Target, an acyl carrier protein from Flavobacteriaceae: MDYIKKTIKDFFYEFIEDIELGDEEDYFESGIVNSLFAMQLVLFIEKTFKLQLTGEDLDIKKMNTINAVVELVNKKLEKVGQE

Starting binder, a 113-residue nanobody (VHH): DVQLVESGGGLVQPGGSLRLSCAASESISNTLFMAWYRQGPGEQRELVAVIHIDGDALYADSVKGRFTISRDNAKNMVYLLMSNLRPEDTAVYYCNRLYGEPWGQGTQVTVSS

In silico complex, binder last:
């Protein structure tokens, strides 16, 4: 969803400042952000989208790019809607 | 499910040290956060320390400066080095992925003179 991606990108750019990050760029490998950002991202997702993330969700392959985070959120929101 | 086996607990005097170990049944090399928790008698389980996949760690204020969390992804191990132990550190200690389930059996740490 376009709104979800915009919301997530806005959060990333609060921490990146003037550095451009591609939607498929692995921000863990680039070192643009630190481990504190990773924790803040988790909390942001839960609060903003009213989700509960699980240990299975907190996997680097599921969170290493903007698009990966968007996909994770979309999948979690889809499951909440089914309940 | 990742199964977790905690060990290394025991009875120690105040001011003593212990090193807890946690063996994971599956690879933790992609797991963003590993953590140690503890549960004292009649208390809820509380977060003690978290270690990020890149090695940075965060600690509860009550243990900051006394405890060190570490992880060895090659061996699928997480450790908690506890020093300058106090009676209030007495608890069953558990390791897990952050927000993980199920819980292992834990390992009992008792700090008593």
């Amino acid at each position: 969803m376009d709104y979800i991606k915009k919301t997530i990108k806005d959060f990333f750019y609060e921490f990146i400042e003037d550095i451009e990050l591609g939607d498929e760029e692995d921000y863990f490998e680039s070192g643009i952000v630190n481990s504190l950002f990773a924790m803040q991202l988790v909390l942001f997702i839960e609060k903003t989208f009213k989700l509960q993330l699980t240990g299975e969700d907190l996997d680097i392959k599921k969170m290493n790019t903007i698009n990966a985070v968007v996909e994770l959120v979309n999948k979690k929101l889809e499951k909440v809607g089914q309940e | 499910d990742v199964q977790l086996v905690e060990s290394g607990g025991g009875l120690v005097q105040p001011g003593g040290s212990l090193r807890l170990s946690c063996a994971a049944s599956e690879s933790i090399s992609n797991t963003l956060f590993m953590a140690w928790y503890r549960q004292g008698p009649g208390e809820q389980r509380e977060l003690v320390a978290v270690i990020h996949i890149d090695g940075d760690a965060l600690y509860a204020d009550s243990v900051k400066g006394r405890f060190t969390i570490s992880r060895d992804n090659a061996k699928n191990m997480v450790y908690l080095l506890m020093s300058n132990l106090r009676p209030e550190d007495t608890a069953v200690y558990y390791c897990n992925r952050l927000y993980g389930e199920p819980w292992g059996q834990g390992t009992q740490v008792t700090v008593s003179s």

The site ran from the target's F28, through the helix carrying S35, A38, M39 and E46, to the stretch from L53 to M63. The nanobody met it with all three complementarity-determining regions (CDRs). Residues are numbered sequentially along each chain, without an antibody numbering scheme, and every change was made in the binder. All structures and effects on binding were computed, and none was measured.

## Round 1: L32W

L32, in CDR1, lay against the target's F28, L58, D59, I60 and M63, with a backbone hydrogen bond to L58. Tryptophan here was predicted to destabilize the complex severely. No reliable pose emerged, perhaps because the indole was too large for this enclosed, mostly hydrophobic spot.

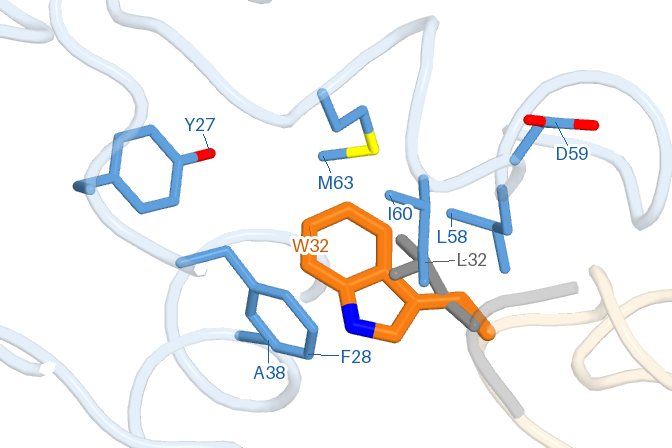
L32W near target F28, L58, I60 and M63, with the old side chain gray, the new one orange and target residues blue. Throughout, dashed lines are the polar contacts of just the one model drawn; the discussion ignores those that don't recur across predictions.

## Round 2: F33Y

The neighboring F33 rested on the target's A38 and M39. Adding a hydroxyl was expected to reduce affinity sharply. The binder could not be placed with confidence, which suggested that this design did not readily accommodate a longer, more polar ring.

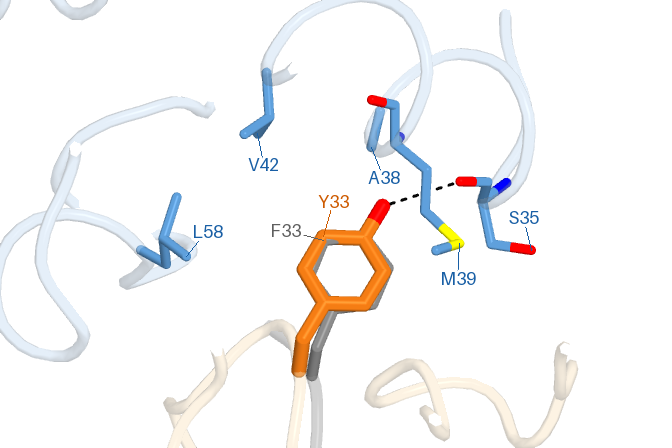
F33Y beside target S35, A38 and M39.

## Round 3: Y99W

In CDR3, Y99 hydrogen-bonded to the target's E46, touched L53, T54 and L58, and paired backbone to backbone with G55. A large destabilization was predicted for tryptophan. The pose was uncertain, but the wider ring may have been unable to offer a donor to E46.

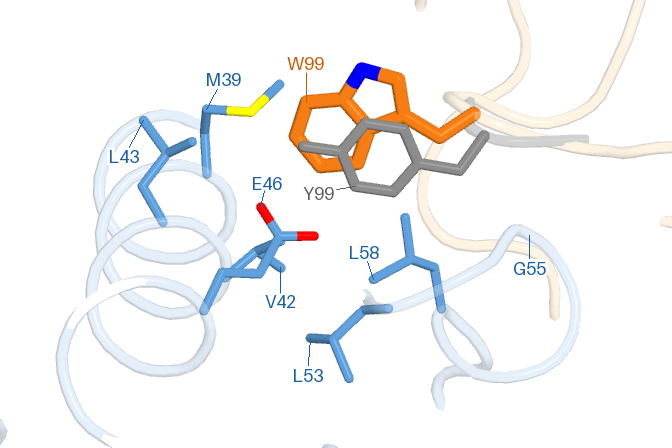
Y99W among target E46, L53, G55 and L58.

## Round 4: R97G

R97, also in CDR3, touched only the target's G55. Removing its side chain was expected to reduce affinity greatly and left no dependable pose. One modest contact hardly explained this, so the arginine may also have supported the loop's shape.

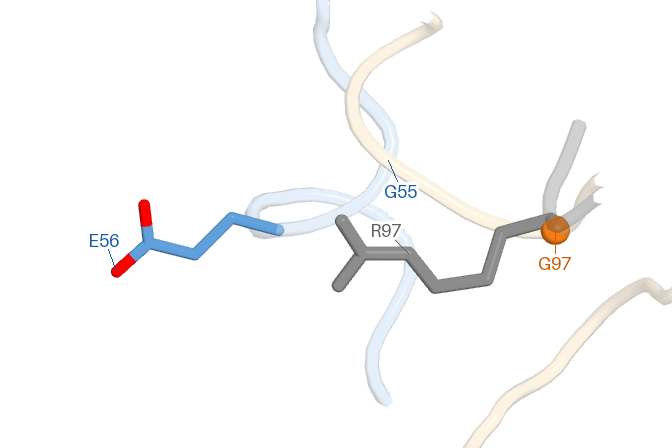
R97G near target G55 and E56, overlaid on the lead's pose.

## Round 5: Y99D

Aspartate replaced the tyrosine that reached the target's E46. The change was predicted to destabilize the complex strongly. No convincing arrangement was found; a short acid would probably lose the ring's packing and repel the glutamate.

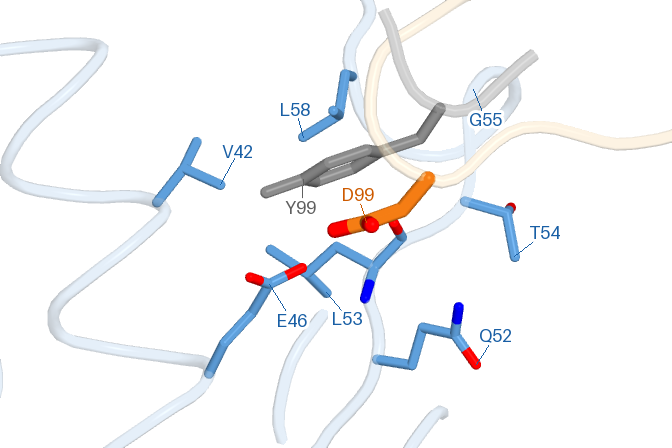
Y99D near target E46, L53 and T54.

## Round 6: Y99F

Phenylalanine kept the ring that lay on the target's L53, T54 and L58 but lacked the hydroxyl that bonded to E46. Affinity was expected to fall, though less than with tryptophan or aspartate. The pose was again unresolved, but the comparison suggested that a donor for E46 mattered.

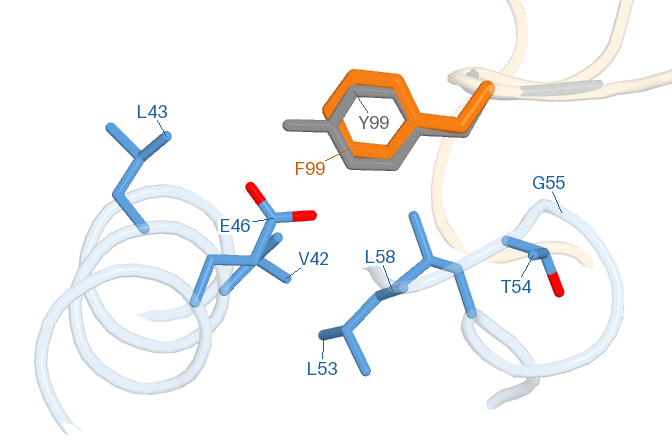
Y99F beside target E46, L53 and L58.

## Round 7: F33Y/D56K/A57I

F33 covered the target's A38 and M39, while in CDR2, D56 hydrogen-bonded to S35 and A57 had no stable partner. Together the changes were predicted to destabilize the complex heavily, with no trustworthy pose. F33Y alone had done likewise, so little could be learned about the other two.

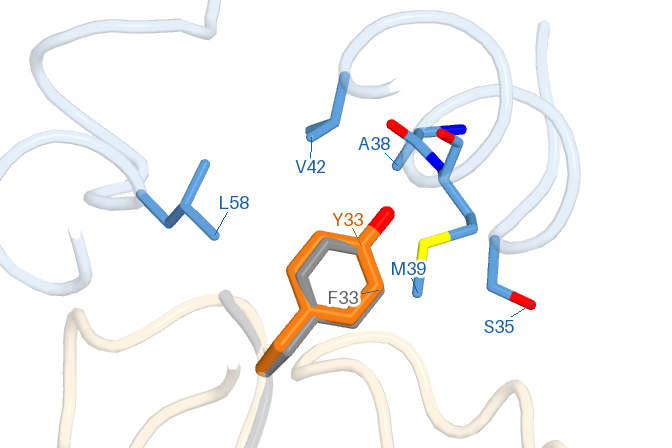
F33Y near target A38 and M39, overlaid on the lead's pose.

## Round 8: F33Q/I53W/R97D

These changes spanned all three loops, where F33 met the target's A38 and M39, I53 met I60, and R97 met G55. A steep reduction in affinity was expected, and the binder found no clear placement. Lost hydrophobic packing, added bulk or the charge reversal could each have contributed.

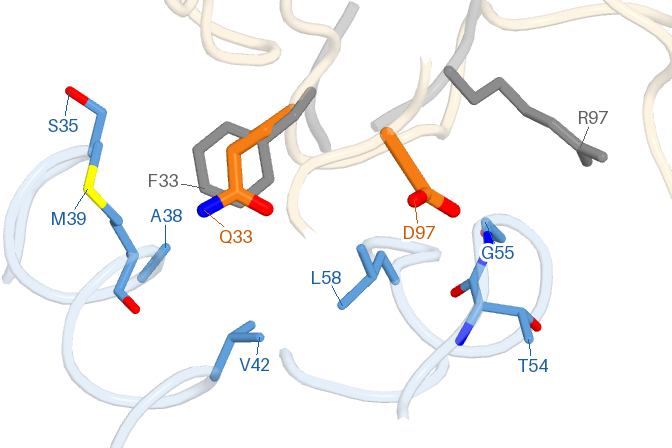
F33Q and R97D near target A38, M39 and G55.

## Round 9: R97Y

Tyrosine took the place of the arginine lying against the target's G55. The prediction was a much less stable complex, without a credible pose. Since glycine had also fared badly, size alone seemed unable to replace arginine's charge or flexible reach.

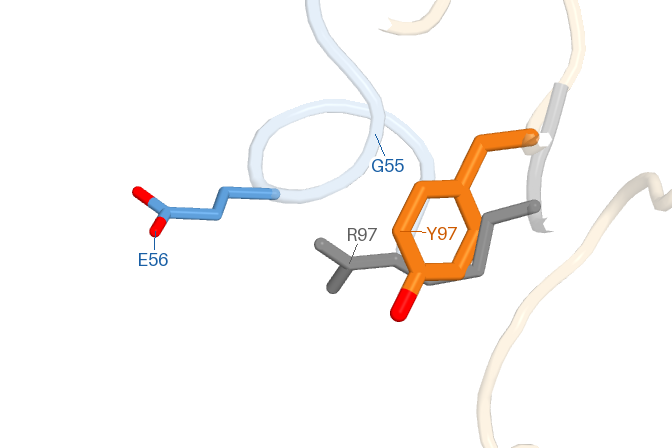
R97Y beside target G55 and E56.

## Round 10: Y99R

Arginine replaced the tyrosine that bonded to the target's E46 and leaned on L53, T54 and L58. This was predicted to stabilize the complex, and the variant became the current lead. R99 formed a salt bridge with E46 while keeping the other three contacts and the backbone bond to G55. Its long chain apparently stood in for the ring, and its positive tip suited the glutamate better than a neutral hydroxyl.

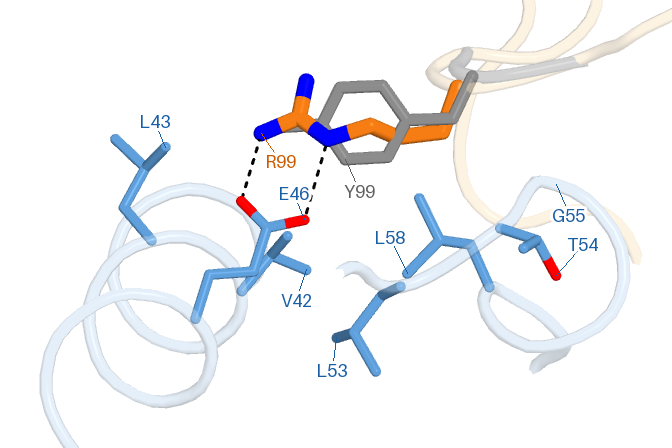
Y99R among target E46, L53, T54, G55 and L58.

## Round 11: F33Y

With R99 in place, tyrosine was again substituted for F33, which sat on the target's A38 and M39. It was expected to reduce affinity. Y33 kept both contacts and hydrogen-bonded to the backbone of S35 and M39. However, the binder's L98 lost the target's L58, and R99 lost L53 and L58. In this setting, the new bonds may not have repaid the packing given up.

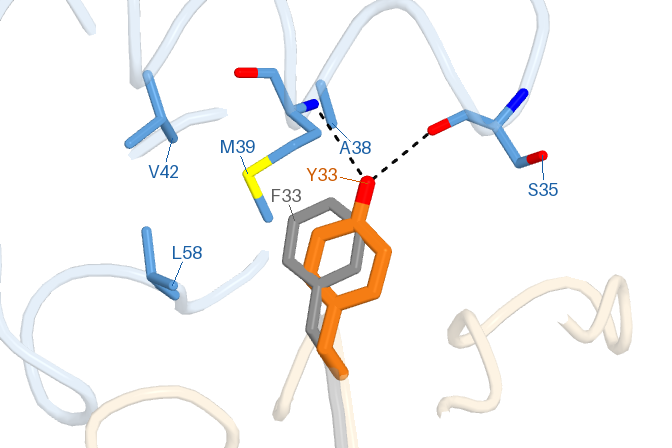
F33Y near target S35, A38, M39 and L58.

## Round 12: N30S/D56N/R99G

In the current lead, N30 of CDR1 touched the target's I60 and K61 and shared a backbone bond with I60. D56 bonded to S35, and R99 paired with E46. The triple change was predicted to destabilize the complex greatly and gave no firm pose. Loss of the salt bridge was a plausible cause, though it was not isolated.

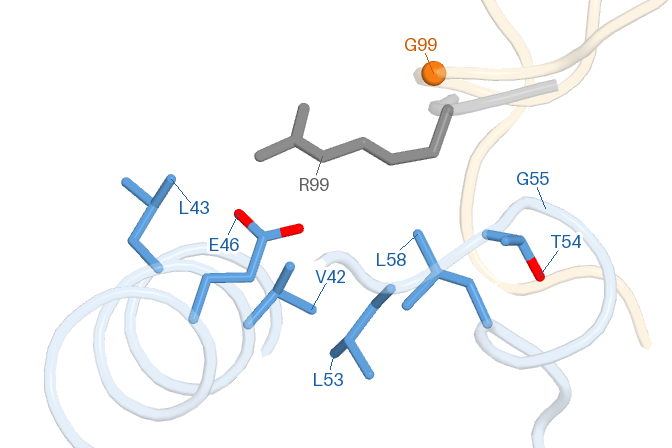
R99G near target E46, L53 and L58, overlaid on the lead's pose.

## Round 13: R97N

Asparagine, short and neutral, replaced the arginine next to the target's G55. Expected affinity dropped sharply, and the placement was uncertain. The contacts did not explain this sensitivity, although arginine may have complemented the acidic surface around the target's E56.

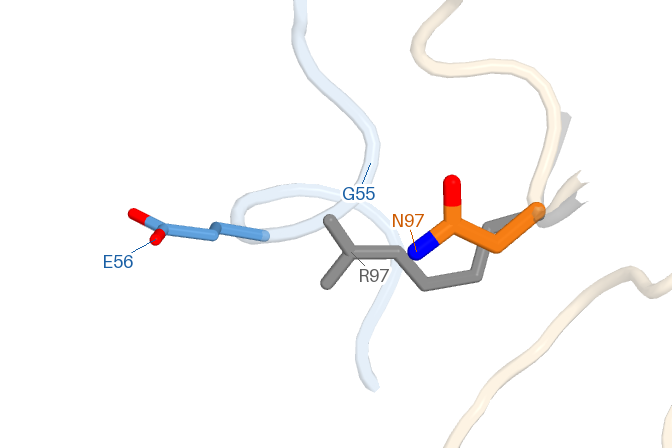
R97N near target G55 and E56, overlaid on the lead's pose.

## Round 14: H52G

H52, in CDR2, pressed against the target's F28 and S35. Removing its ring was predicted to stabilize the complex greatly, and this design became the current lead.

G52 only grazed S35, but its neighbors rearranged. The binder's D54 hydrogen-bonded to both the side chain and backbone of S35, F33 gained contact with that serine, and D56 let go of it. The histidine had probably been holding the loop away from a better fit.

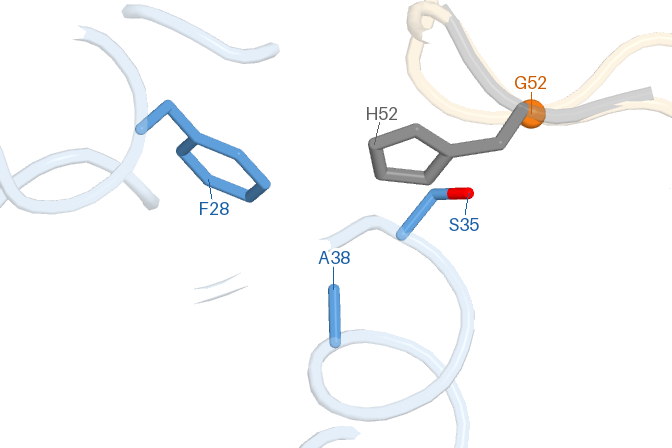
H52G beside target F28, S35 and A38.

## Round 15: N30G/G52F/R99N

N30 lay on the target's I60 and K61, G52 skimmed S35, and R99 bridged to E46. Changing all three was expected to reduce affinity substantially.

G30 kept only the backbone bond to I60. F52 reached F28, S35 and A38, while the binder's F33 lost S35 and D54 lost its packing and backbone bond there. N99 bonded to the backbone of L53 and G55 and touched T54, but missed E46. Crowding at S35 and the missing salt bridge may both have counted.

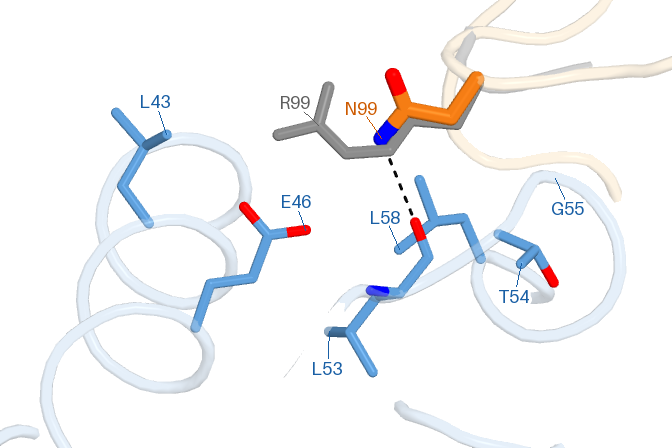
R99N near target E46, L53, T54 and G55.

## Round 16: F33Y/D56K/L58I

F33 now touched the target's S35, A38 and M39, and the binder's D56 and L58, both in CDR2, touched L36. The combination was expected to enhance affinity and was carried forward as the current lead.

Y33 hydrogen-bonded to the backbone of S35 and M39 and packed against both, trading A38 for the target's L58. K56 lay along N34 and L36, I58 stayed on L36, and R99 gained a bond to the backbone of L53. The room left by H52G may have helped the tyrosine fit, or lysine may have suited this acidic target better than aspartate. No single change could be credited.

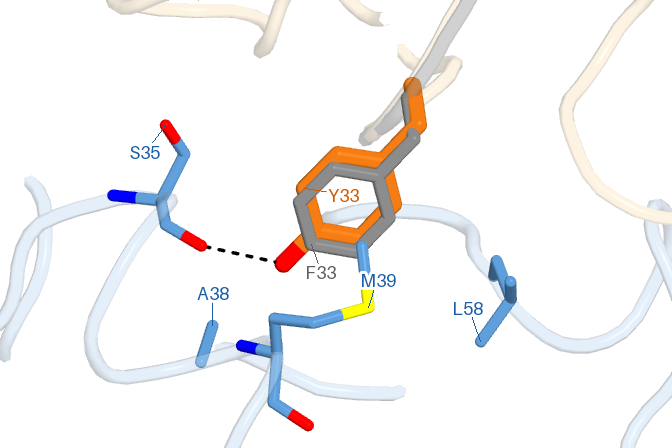
F33Y among target S35, A38, M39 and L58.

## Round 17: G100E

G100, in CDR3, made only glancing contact with the target's G55. Glutamate was predicted to destabilize the complex. E100 did pack on G55 and hydrogen-bond to the backbone of E56, but placing an acid beside another acid, or losing glycine's flexibility, may have cost more.

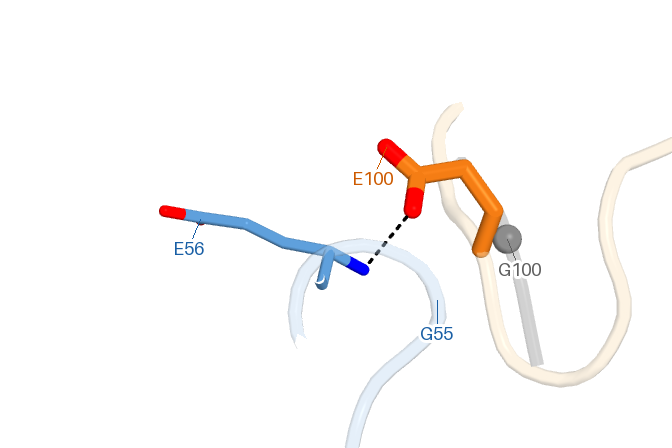
G100E beside target G55 and E56.

## Round 18: N30D/L32T/G52N

N30 met the target's I60 and K61, L32 sat among F28, L58, D59, I60 and M63, and G52 brushed S35. A major loss of affinity was expected for this set, and no reliable pose remained. Threonine may have underfilled the hydrophobic patch and asparagine may have crowded S35, but the effects could not be separated.

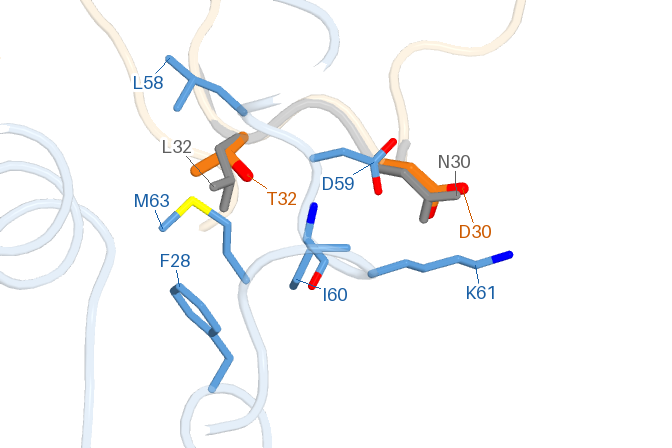
L32T and N30D near target F28, I60, K61 and M63, overlaid on the lead's pose.

## Round 19: G52L

Leucine alone replaced the glycine that skirted the target's S35. It was predicted to destabilize the complex severely. L52 packed on S35 and L36, but the binder's D54 lost its packing and backbone bond with S35, and K56 lost N34. As with histidine, a side chain here seemed to obstruct more useful contacts.

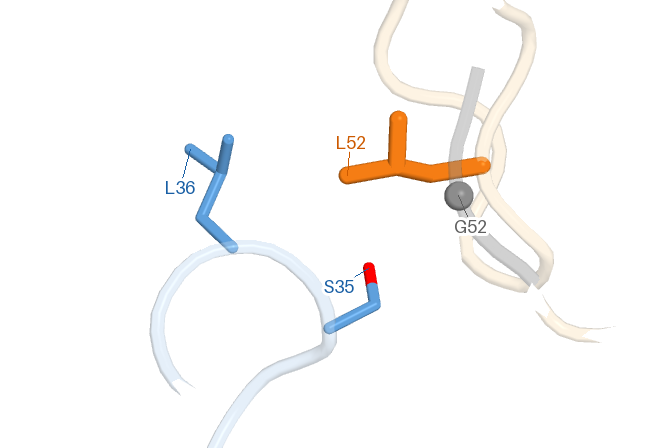
G52L beside target S35 and L36.

## The final design

The best design came from round 16 and carried F33Y/H52G/D56K/L58I/Y99R. It was predicted to form a far more stable complex than the starting nanobody, with a confidently modelled interface.

Final sequence: DVQLVESGGGLVQPGGSLRLSCAASESISNTLYMAWYRQGPGEQRELVAVIGIDGKAIYADSVKGRFTISRDNAKNMVYLLMSNLRPEDTAVYYCNRLRGEPWGQGTQVTVSS

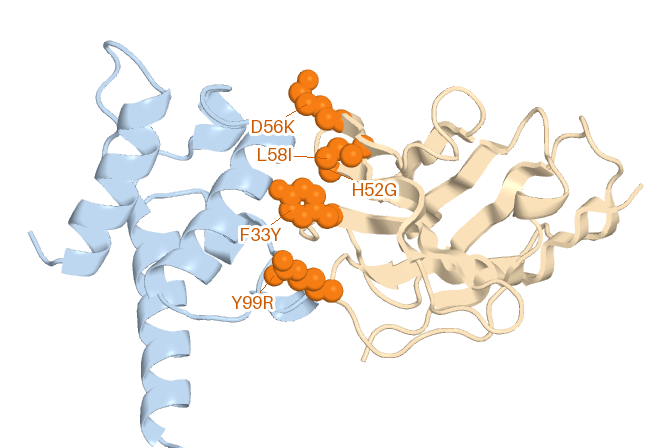
The final complex, with the target pale blue, the binder pale orange and side chains that differ from the start as orange spheres.

## What the predictions favor

The predictions favored a medium-sized hydrophobic residue, leucine, at binder position 32 among the target's F28, L58, I60 and M63. Backbone bonds from binder positions 30, 32 and 99 held the target's I60, L58 and G55. Position 99 did best with a long, positive side chain reaching E46, and position 97 preferred arginine to every alternative tried.

Around the target's S35, the favored arrangement was glycine at binder position 52, leaving D54 to make the hydrogen bonds. Position 33 suited an aromatic ring on M39, with tyrosine favored only in the company of G52, K56 and I58, the last two resting on the target's L36.

The predictions argued against tryptophan at 32 or 99, bulk at 52, and acids at 99 or 100. New contacts alone were a poor guide, since several variants gained them and still lost predicted affinity.